The target is gamma-aminobutyric acid receptor-associated protein-like 2, from Percomorphaceae.

Target sequence: MKWMFKEDHSLEHRCVESAKIRNKYPDRVPVIVEKVSGSQIVDIDKRKYLVPSDITVAQFMWIIRKRIQLPSEKAIFLFVDKTVPQSSLTMGQLYDKEKDEDGFLYVAYSGENTFG

Starting nanobody sequence: EVQLVESGGGLVQPGGSLRLSCAASGFTISDHFMSWVRQAPGKGLEWIGRIDFFGGLRYNPSLKSLVTISRDNSKNTLYLQMNSLRAEDTATYYCAKEKDIHEMGIDSPLYDYWGQGTTVTVSS

Predicted starting complex, target first:
């Protein structure tokens, strides 16, 4: 998947920013959220999130639904590294396991139960 | 216009109980992370606890036996129940709205709105 955040920011800048965030906000994890290319779901208007490490993946999904104002009957799916993360993990646990080399956790969302 | 107005402070005897209120306007408290913070005279700020918009609670471990945070969404009001109060609990108590997780940058404060505070004095 092509990440617009990576296209817009150098690796050096992303590494510096994530390190500063982690130092200033040790109870939060830096997360990038972008739509899976080709999905028909509405685009999100903000892609960078400082997420409390103690909320679950399920709770974070609800925050995303609210942000894009997704009607309750519409499905949303989250993907990390092309895989659906376990909803009971905390975002801190997910971050520790799946963060990118630049120190951000990248989360894709789609209206379809498949990546891509 | 966002406003947070604390109330319910006053003079209380040691061992007593007090419930503080924080009336919010200009936003819906159940849509945000809300915190209670206190400042004793001549001291720095001390975080008390947080309620998230799912109703999840997190407390400062040193205060967790003393306090309970709740909210009434129909009144858009946050509460802090304090029990077994001691002289060292004398402070100004503030409610604060956390900045939304998508609006926070590395230079942003954690809280974007504060109340003016309500003063609690614990004295015999």
């Amino acid at each position: 998947m092509k990440w617009m955040f990576k296209e817009d920011h150098s690796l050096e800048h992303r590494c510096v920013e994530s390190a500063k965030i982690r130092n200033k906000y040790p109870d939060r994890v830096p997360v990038i959220v972008e739509k899976v290319s080709g999905s028909q779901i509405v685009d999100i208007d903000k892609r960078k999130y400082l997420v409390p490490s103690d909320i679950t993946v399920a709770q974070f999904m609800w925050i995303i639904r609210k942000r894009i104002q997704l009607p309750s009957e519409k499905a949303i799916f989250l993907f990390v590294d092309k895989t659906v993360p376990q909803s009971s993990l905390t975002m801190g646990q997910l971050y520790d396991k799946e963060k990118d080399e630049d120190g951000f956790l990248y989360v894709a969302y789609s209206g379809e139960n498949t990546f891509g | 216009e966002v406003q947070l107005v604390e109330s319910g402070g006053g003079l209380v005897q040691p061992g007593g109980s007090l419930r503080l209120s924080c009336a919010a306007s200009g936003f819906t408290i159940s849509d945000h992370f809300m915190s209670w913070v206190r400042q004793a005279p001549g001291k720095g700020l001390e975080w008390i606890g947080r309620i998230d918009f799912f109703g999840g609670l997190r407390y400062n471990p040193s205060l967790k036996s003393l306090v309970t945070i709740s909210r009434d969404n129909s009144k858009n009001t946050l509460y802090l129940q304090m029990n077994s109060l001691r002289a060292e609990d004398t402070a100004t108590y503030y409610c604060a709205k956390e900045k939304d997780i998508h609006e926070m940058g590395i230079d942003s404060p954690l809280y974007d709105y504060w109340g003016q505070g309500t003063t609690v004095t614990v004295s015999s």

All structures and binding effects described here are computed predictions, not measurements.

What happens when the binder's CDR3 takes the replacement E98→S?

The variant underperforms in silico, so the parent sequence, meaning the best design so far, stays unchanged. E98 forms a salt bridge with target R28. The serine variant cannot be placed reliably, leaving the cause uncertain.

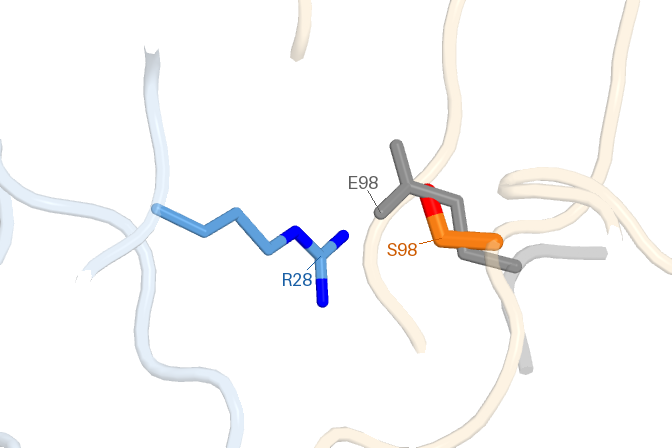
E98→S beside target R28, with the old side chain gray, the new one orange and target residues blue. Dashes in these pictures mark polar contacts in a single prediction; the description keeps to bonds found in a majority of the models.

How does H102→E in CDR3 fare?

It ties with the parent sequence in silico and is not kept. Glutamate still rests against target Y49 and R67, but loses histidine's K46 contact and hydrogen bond to R67. Binder D31 also loses its salt bridge to target K66. Placing an acid near basic residues may offset these losses.

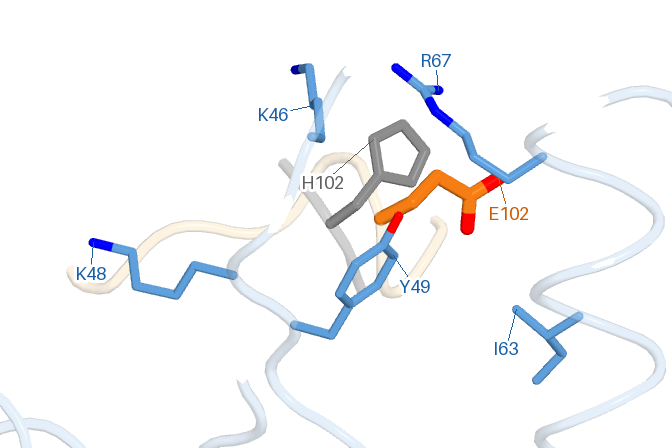
H102→E with target K46, K48, Y49, I63 and R67.

What comes of combining F33→I, M104→R and D107→R?

Together they underperform in silico. In the parent sequence, F33 lies against target P52 and I55, M104 meets target Y25, R28 and L50, and D107 grazes target K24. The arginines might be repelled by this basic patch, but the variant has no dependable modelled position and no single replacement can be blamed.

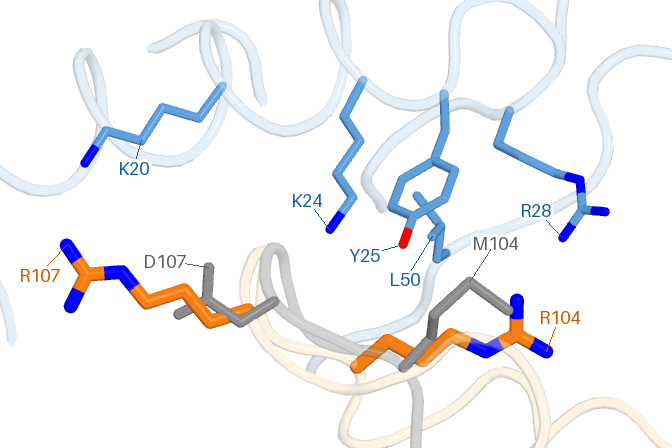
M104→R and D107→R with target K20, K24, Y25, R28 and L50.

What does I106→A in CDR3 do?

It outperforms the parent sequence in silico and is carried forward. Like isoleucine, alanine contacts K20 and I21 on a target helix and hydrogen-bonds through its backbone to K24. The unchanged contacts do not explain the gain, though a small side chain may fit more easily.

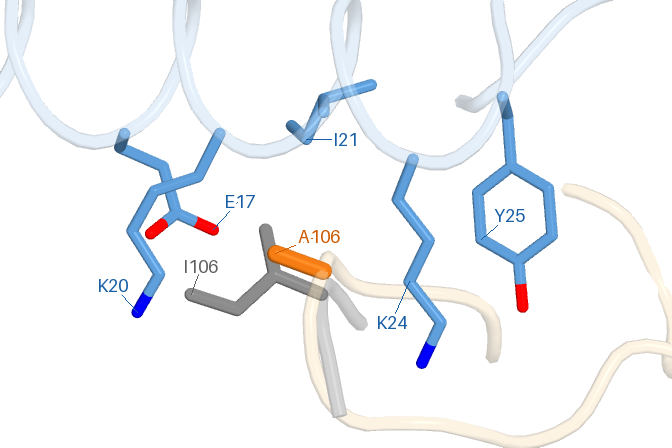
I106→A with target E17, K20, I21, K24 and Y25.

With A106 in place, what is the effect of I101→Y in CDR3?

This trial underperforms in silico. Isoleucine nestles among target Y49, L50, F60 and I63, with a backbone-to-backbone hydrogen bond to L50. Tyrosine loses that bond and meets target K46, Y49 and R67, while binder H102 and M104 also lose interactions. The ring is probably too bulky here.

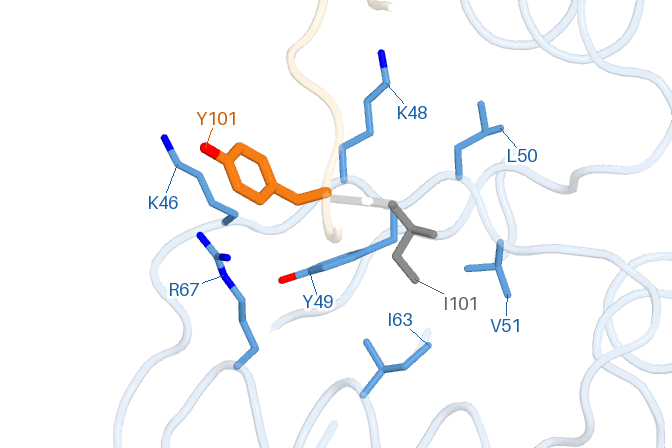
I101→Y with target K46, K48, Y49, L50, V51, I63 and R67.

How do E103→W, A106→Q and S108→L work together?

The combination underperforms in silico. Unlike glutamate, W103 engages the target extensively, including hydrophobic contact with I21 and L50 and hydrogen bonds to E17 and the K48 backbone. However, binder positions 106 and 108 lose their hydrogen bonds to target K24, and binder M104 leaves target Y25 and R28. The new contacts may not repay that disruption.

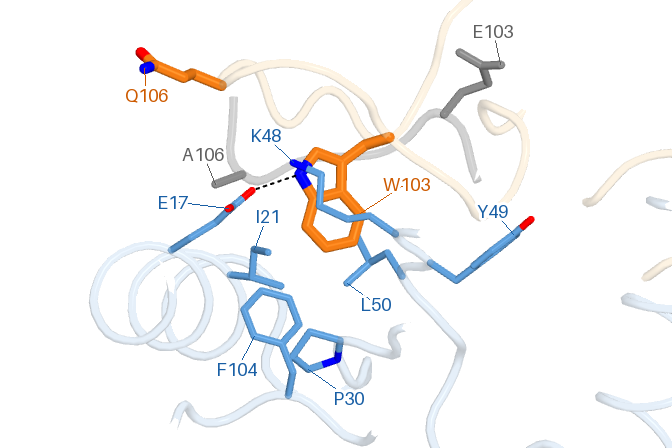
E103→W and A106→Q with target E17, I21, P30, K48, Y49, L50 and F104.

What about R50→N, F54→S and P109→N?

This variant underperforms in silico by a wide margin, and its placement is uncertain. In the parent sequence, R50 pairs with target D54, F54 covers target Q59 and W62, and P109 skims target Y25. Removing both a salt bridge and an aromatic contact from CDR2 is plausibly costly, though the effects cannot be separated.

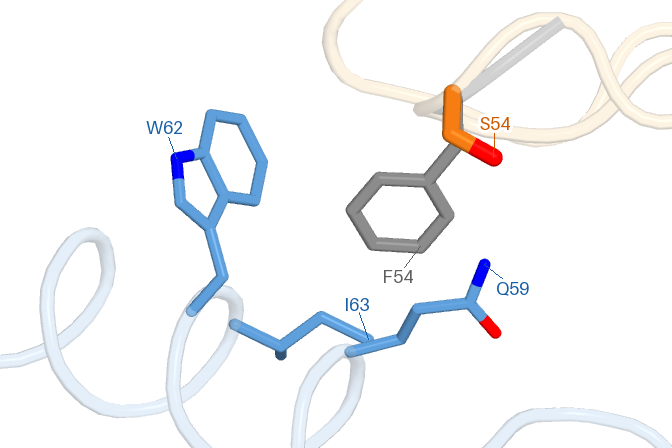
F54→S, laid onto the parent sequence's pose, with target Q59, W62 and I63.

How does the binder respond to M104→F in CDR3?

It underperforms in silico. Phenylalanine keeps target L50 but trades Y25 and R28 for I21, K48 and Y49, while binder A106 loses touch with target I21. The rigid ring seems unable to sit where methionine does.

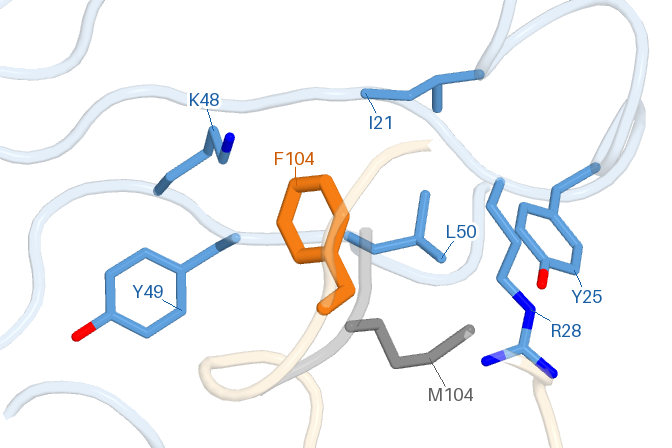
M104→F with target I21, Y25, R28, K48, Y49 and L50.

Where does E98→Y leave the design?

It comes out about level in silico, and E98 stays. The salt bridge to target R28 gives way to a glancing contact, but binder R50 also no longer sits close to that like charge. Reduced repulsion may balance the lost attraction.

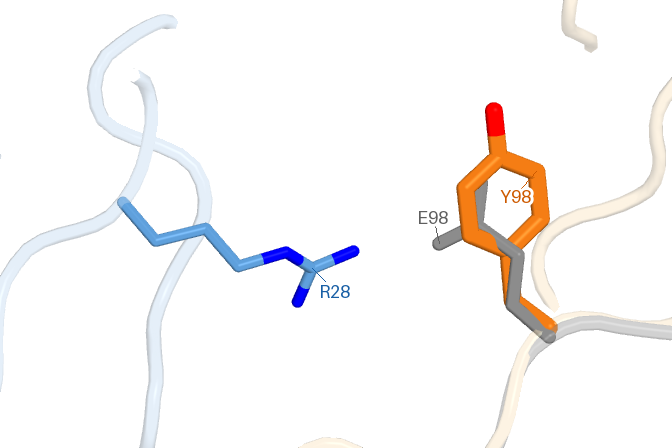
E98→Y with target R28.

What follows from M104→L?

The variant matches the parent sequence in silico and is not adopted in this trial. Leucine reaches the same target residues, Y25, R28 and L50, suggesting that a nonaromatic hydrophobic side chain of similar size serves equally well.

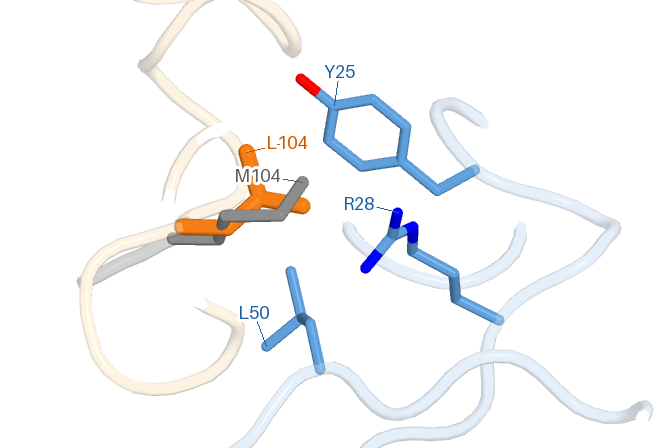
M104→L with target Y25, R28 and L50.

How does I101→V compare?

Valine underperforms isoleucine in silico. It preserves the contacts with target Y49 and L50 and the backbone hydrogen bond, but no longer reaches F60 or I63. The shorter side chain probably underfills this hydrophobic site.

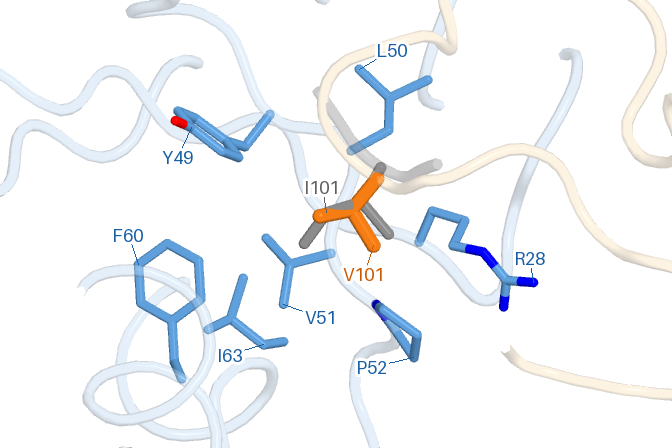
I101→V with target R28, Y49, L50, V51, P52, F60 and I63.

What is the result of P109→F in CDR3?

The replacement underperforms in silico. Both residues only brush target Y25, so the contacts offer no explanation. Proline's restricted backbone may help shape the loop.

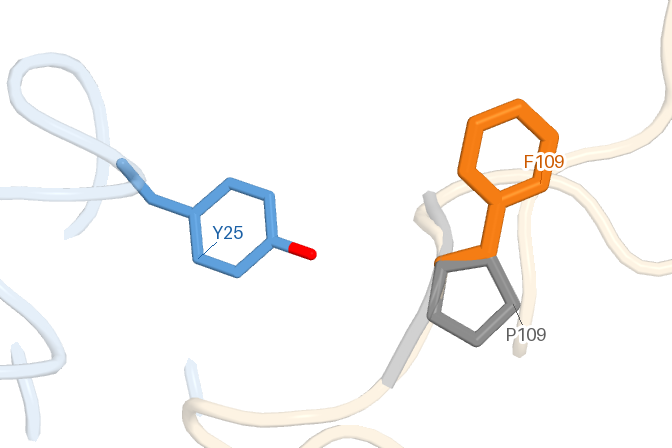
P109→F with target Y25.

What happens with F53→I in CDR2?

This variant outperforms in silico and becomes the parent sequence. Isoleucine keeps target I63 but gives up W62. Meanwhile, binder F54 gains contact with target I63, and binder F33 loses target I55. A smaller residue at 53 may let its neighbour settle against the target helix.

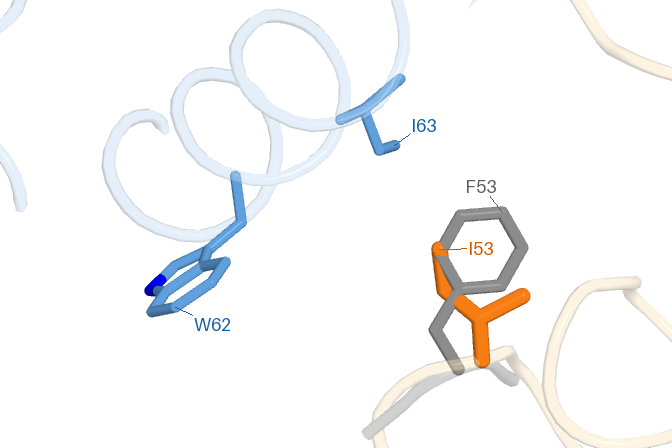
F53→I with target W62 and I63.

And F54→Y, next door?

It underperforms heavily in silico. Tyrosine retains target Q59 and W62 but loses I63. Its only addition is a hydroxyl, which may be hard to accommodate against this largely nonpolar surface.

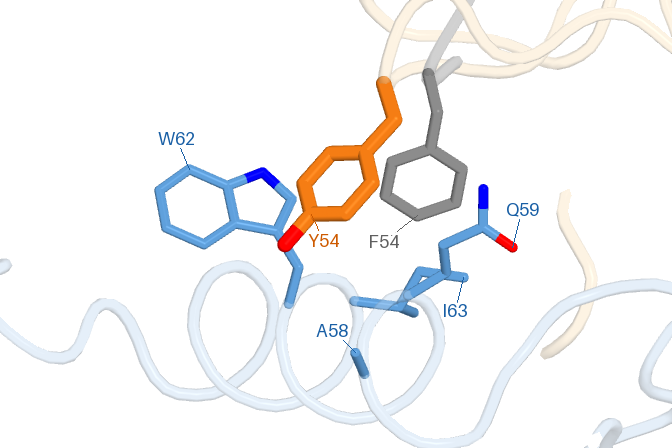
F54→Y with target A58, Q59, W62 and I63.

What do D52→L, G105→I and A106→L do as a group?

They greatly underperform the parent sequence in silico. Binder L52 now meets target D54, I105 only grazes target Y25, and L106 lacks alanine's backbone hydrogen bond to target K24. Binder L110 also loses its hydrogen bond to target Y25. Added bulk may displace the loops, but no replacement is tested alone.

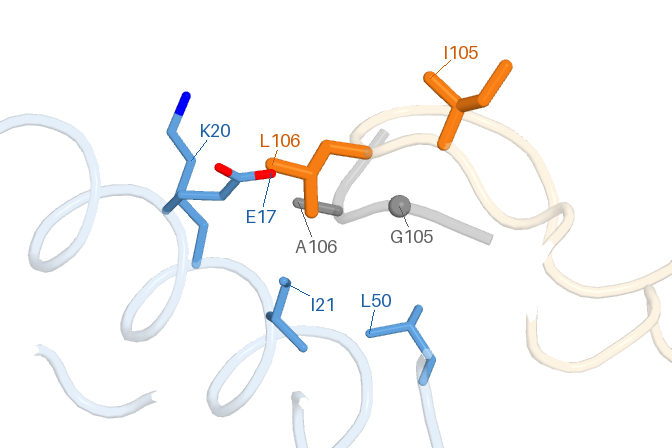
A106→L and G105→I with target E17, K20, I21 and L50.

How does E98→K turn out?

Lysine underperforms glutamate in silico by a large margin. No trustworthy complex emerges, but repulsion is a reasonable inference, since a positive charge replaces the acidic partner of target R28.

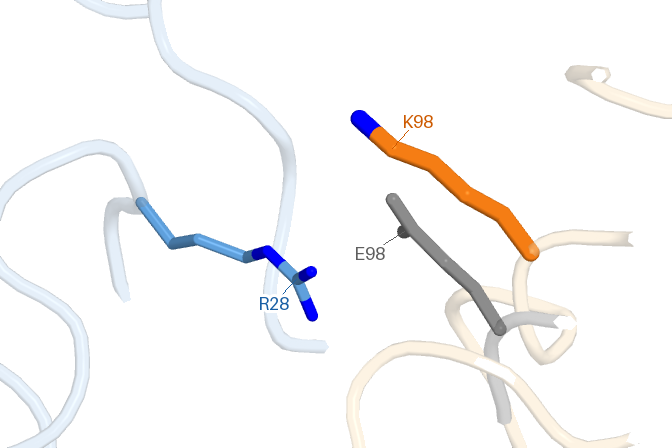
E98→K with target R28.

What if D52→I, I101→V and A106→D are made together?

The trio markedly underperforms in silico, with no reliable binding arrangement. In the parent sequence, D52 skims target I55, I101 meets target Y49, L50 and I63, and A106 rests on target K20 and I21. Valine is unfavorable alone and may contribute, while the others' shares are unknown.

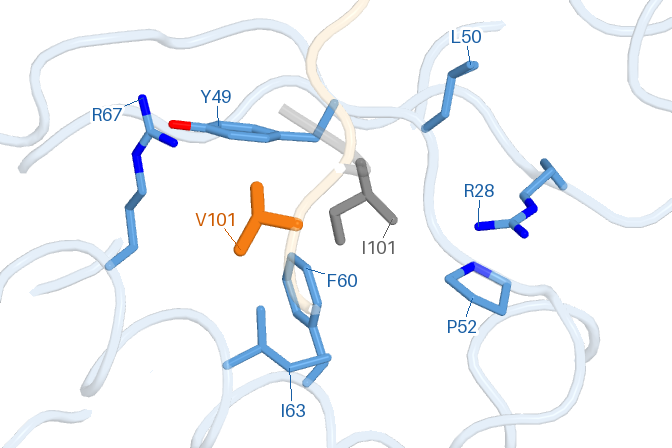
I101→V with target R28, Y49, L50, P52, F60, I63 and R67.

How does the set R58→L, I101→L and M104→L fare?

It outperforms the parent sequence in silico, and all three replacements are kept. In CDR2, L58 gives up arginine's salt bridge to target D54. L101 keeps the backbone hydrogen bond to target L50 and the Y49 contact, while its other packing shifts from L50 and I63 to V51 and P52. L104 holds target R28 and L50 but loses Y25. Since M104→L alone is neutral in an earlier parent sequence, the gain may come from the other replacements or from the combination.

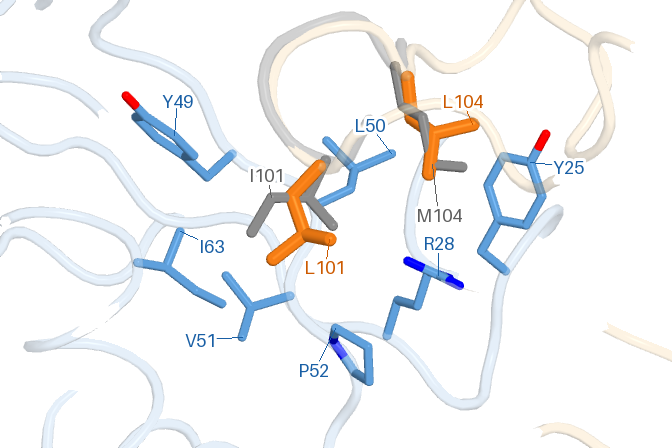
I101→L and M104→L with target Y25, R28, Y49, L50, V51, P52 and I63.

The best design of the series carries F53→I, R58→L, I101→L, M104→L and I106→A. It far outperforms the starting sequence in silico, and its interface is predicted with confidence.

Final sequence: EVQLVESGGGLVQPGGSLRLSCAASGFTISDHFMSWVRQAPGKGLEWIGRIDIFGGLLYNPSLKSLVTISRDNSKNTLYLQMNSLRAEDTATYYCAKEKDLHELGADSPLYDYWGQGTTVTVSS

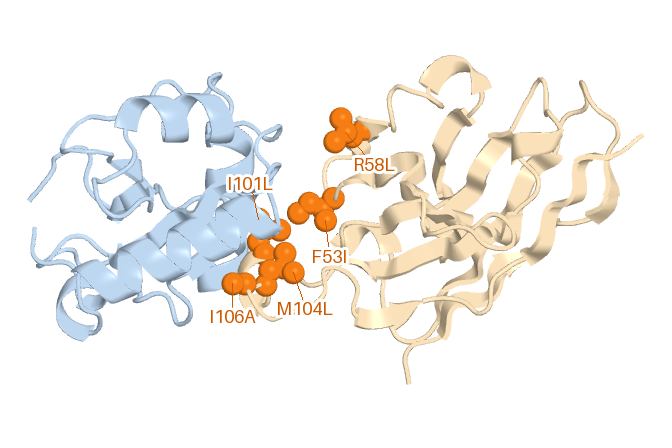
The whole final complex, with the target pale blue, the binder pale orange and side chains that differ from the start as orange spheres.

What does this target want from a binder?

The predictions favor a CDR3 that bonds backbone to backbone with the target strand at L50, using medium-sized hydrophobic side chains: isoleucine or leucine at 101, and methionine or leucine at 104. Further along, they favor alanine at 106 and proline at 109, in a stretch whose backbone hydrogen-bonds to target K24 and Y25. In CDR2, they prefer isoleucine at 53 and phenylalanine at 54, against the target helix bearing W62 and I63. The best design also retains salt bridges from binder R50 to target D54 and from binder E98 to target R28, although tyrosine is tolerated at 98.

The predictions argue against tyrosine or valine at binder position 101, phenylalanine at 104 or 109, serine at 98, and especially lysine at 98 or tyrosine at 54. Overall, they favor side chains that fit while preserving the backbone hydrogen bonds over larger ones that simply add contacts.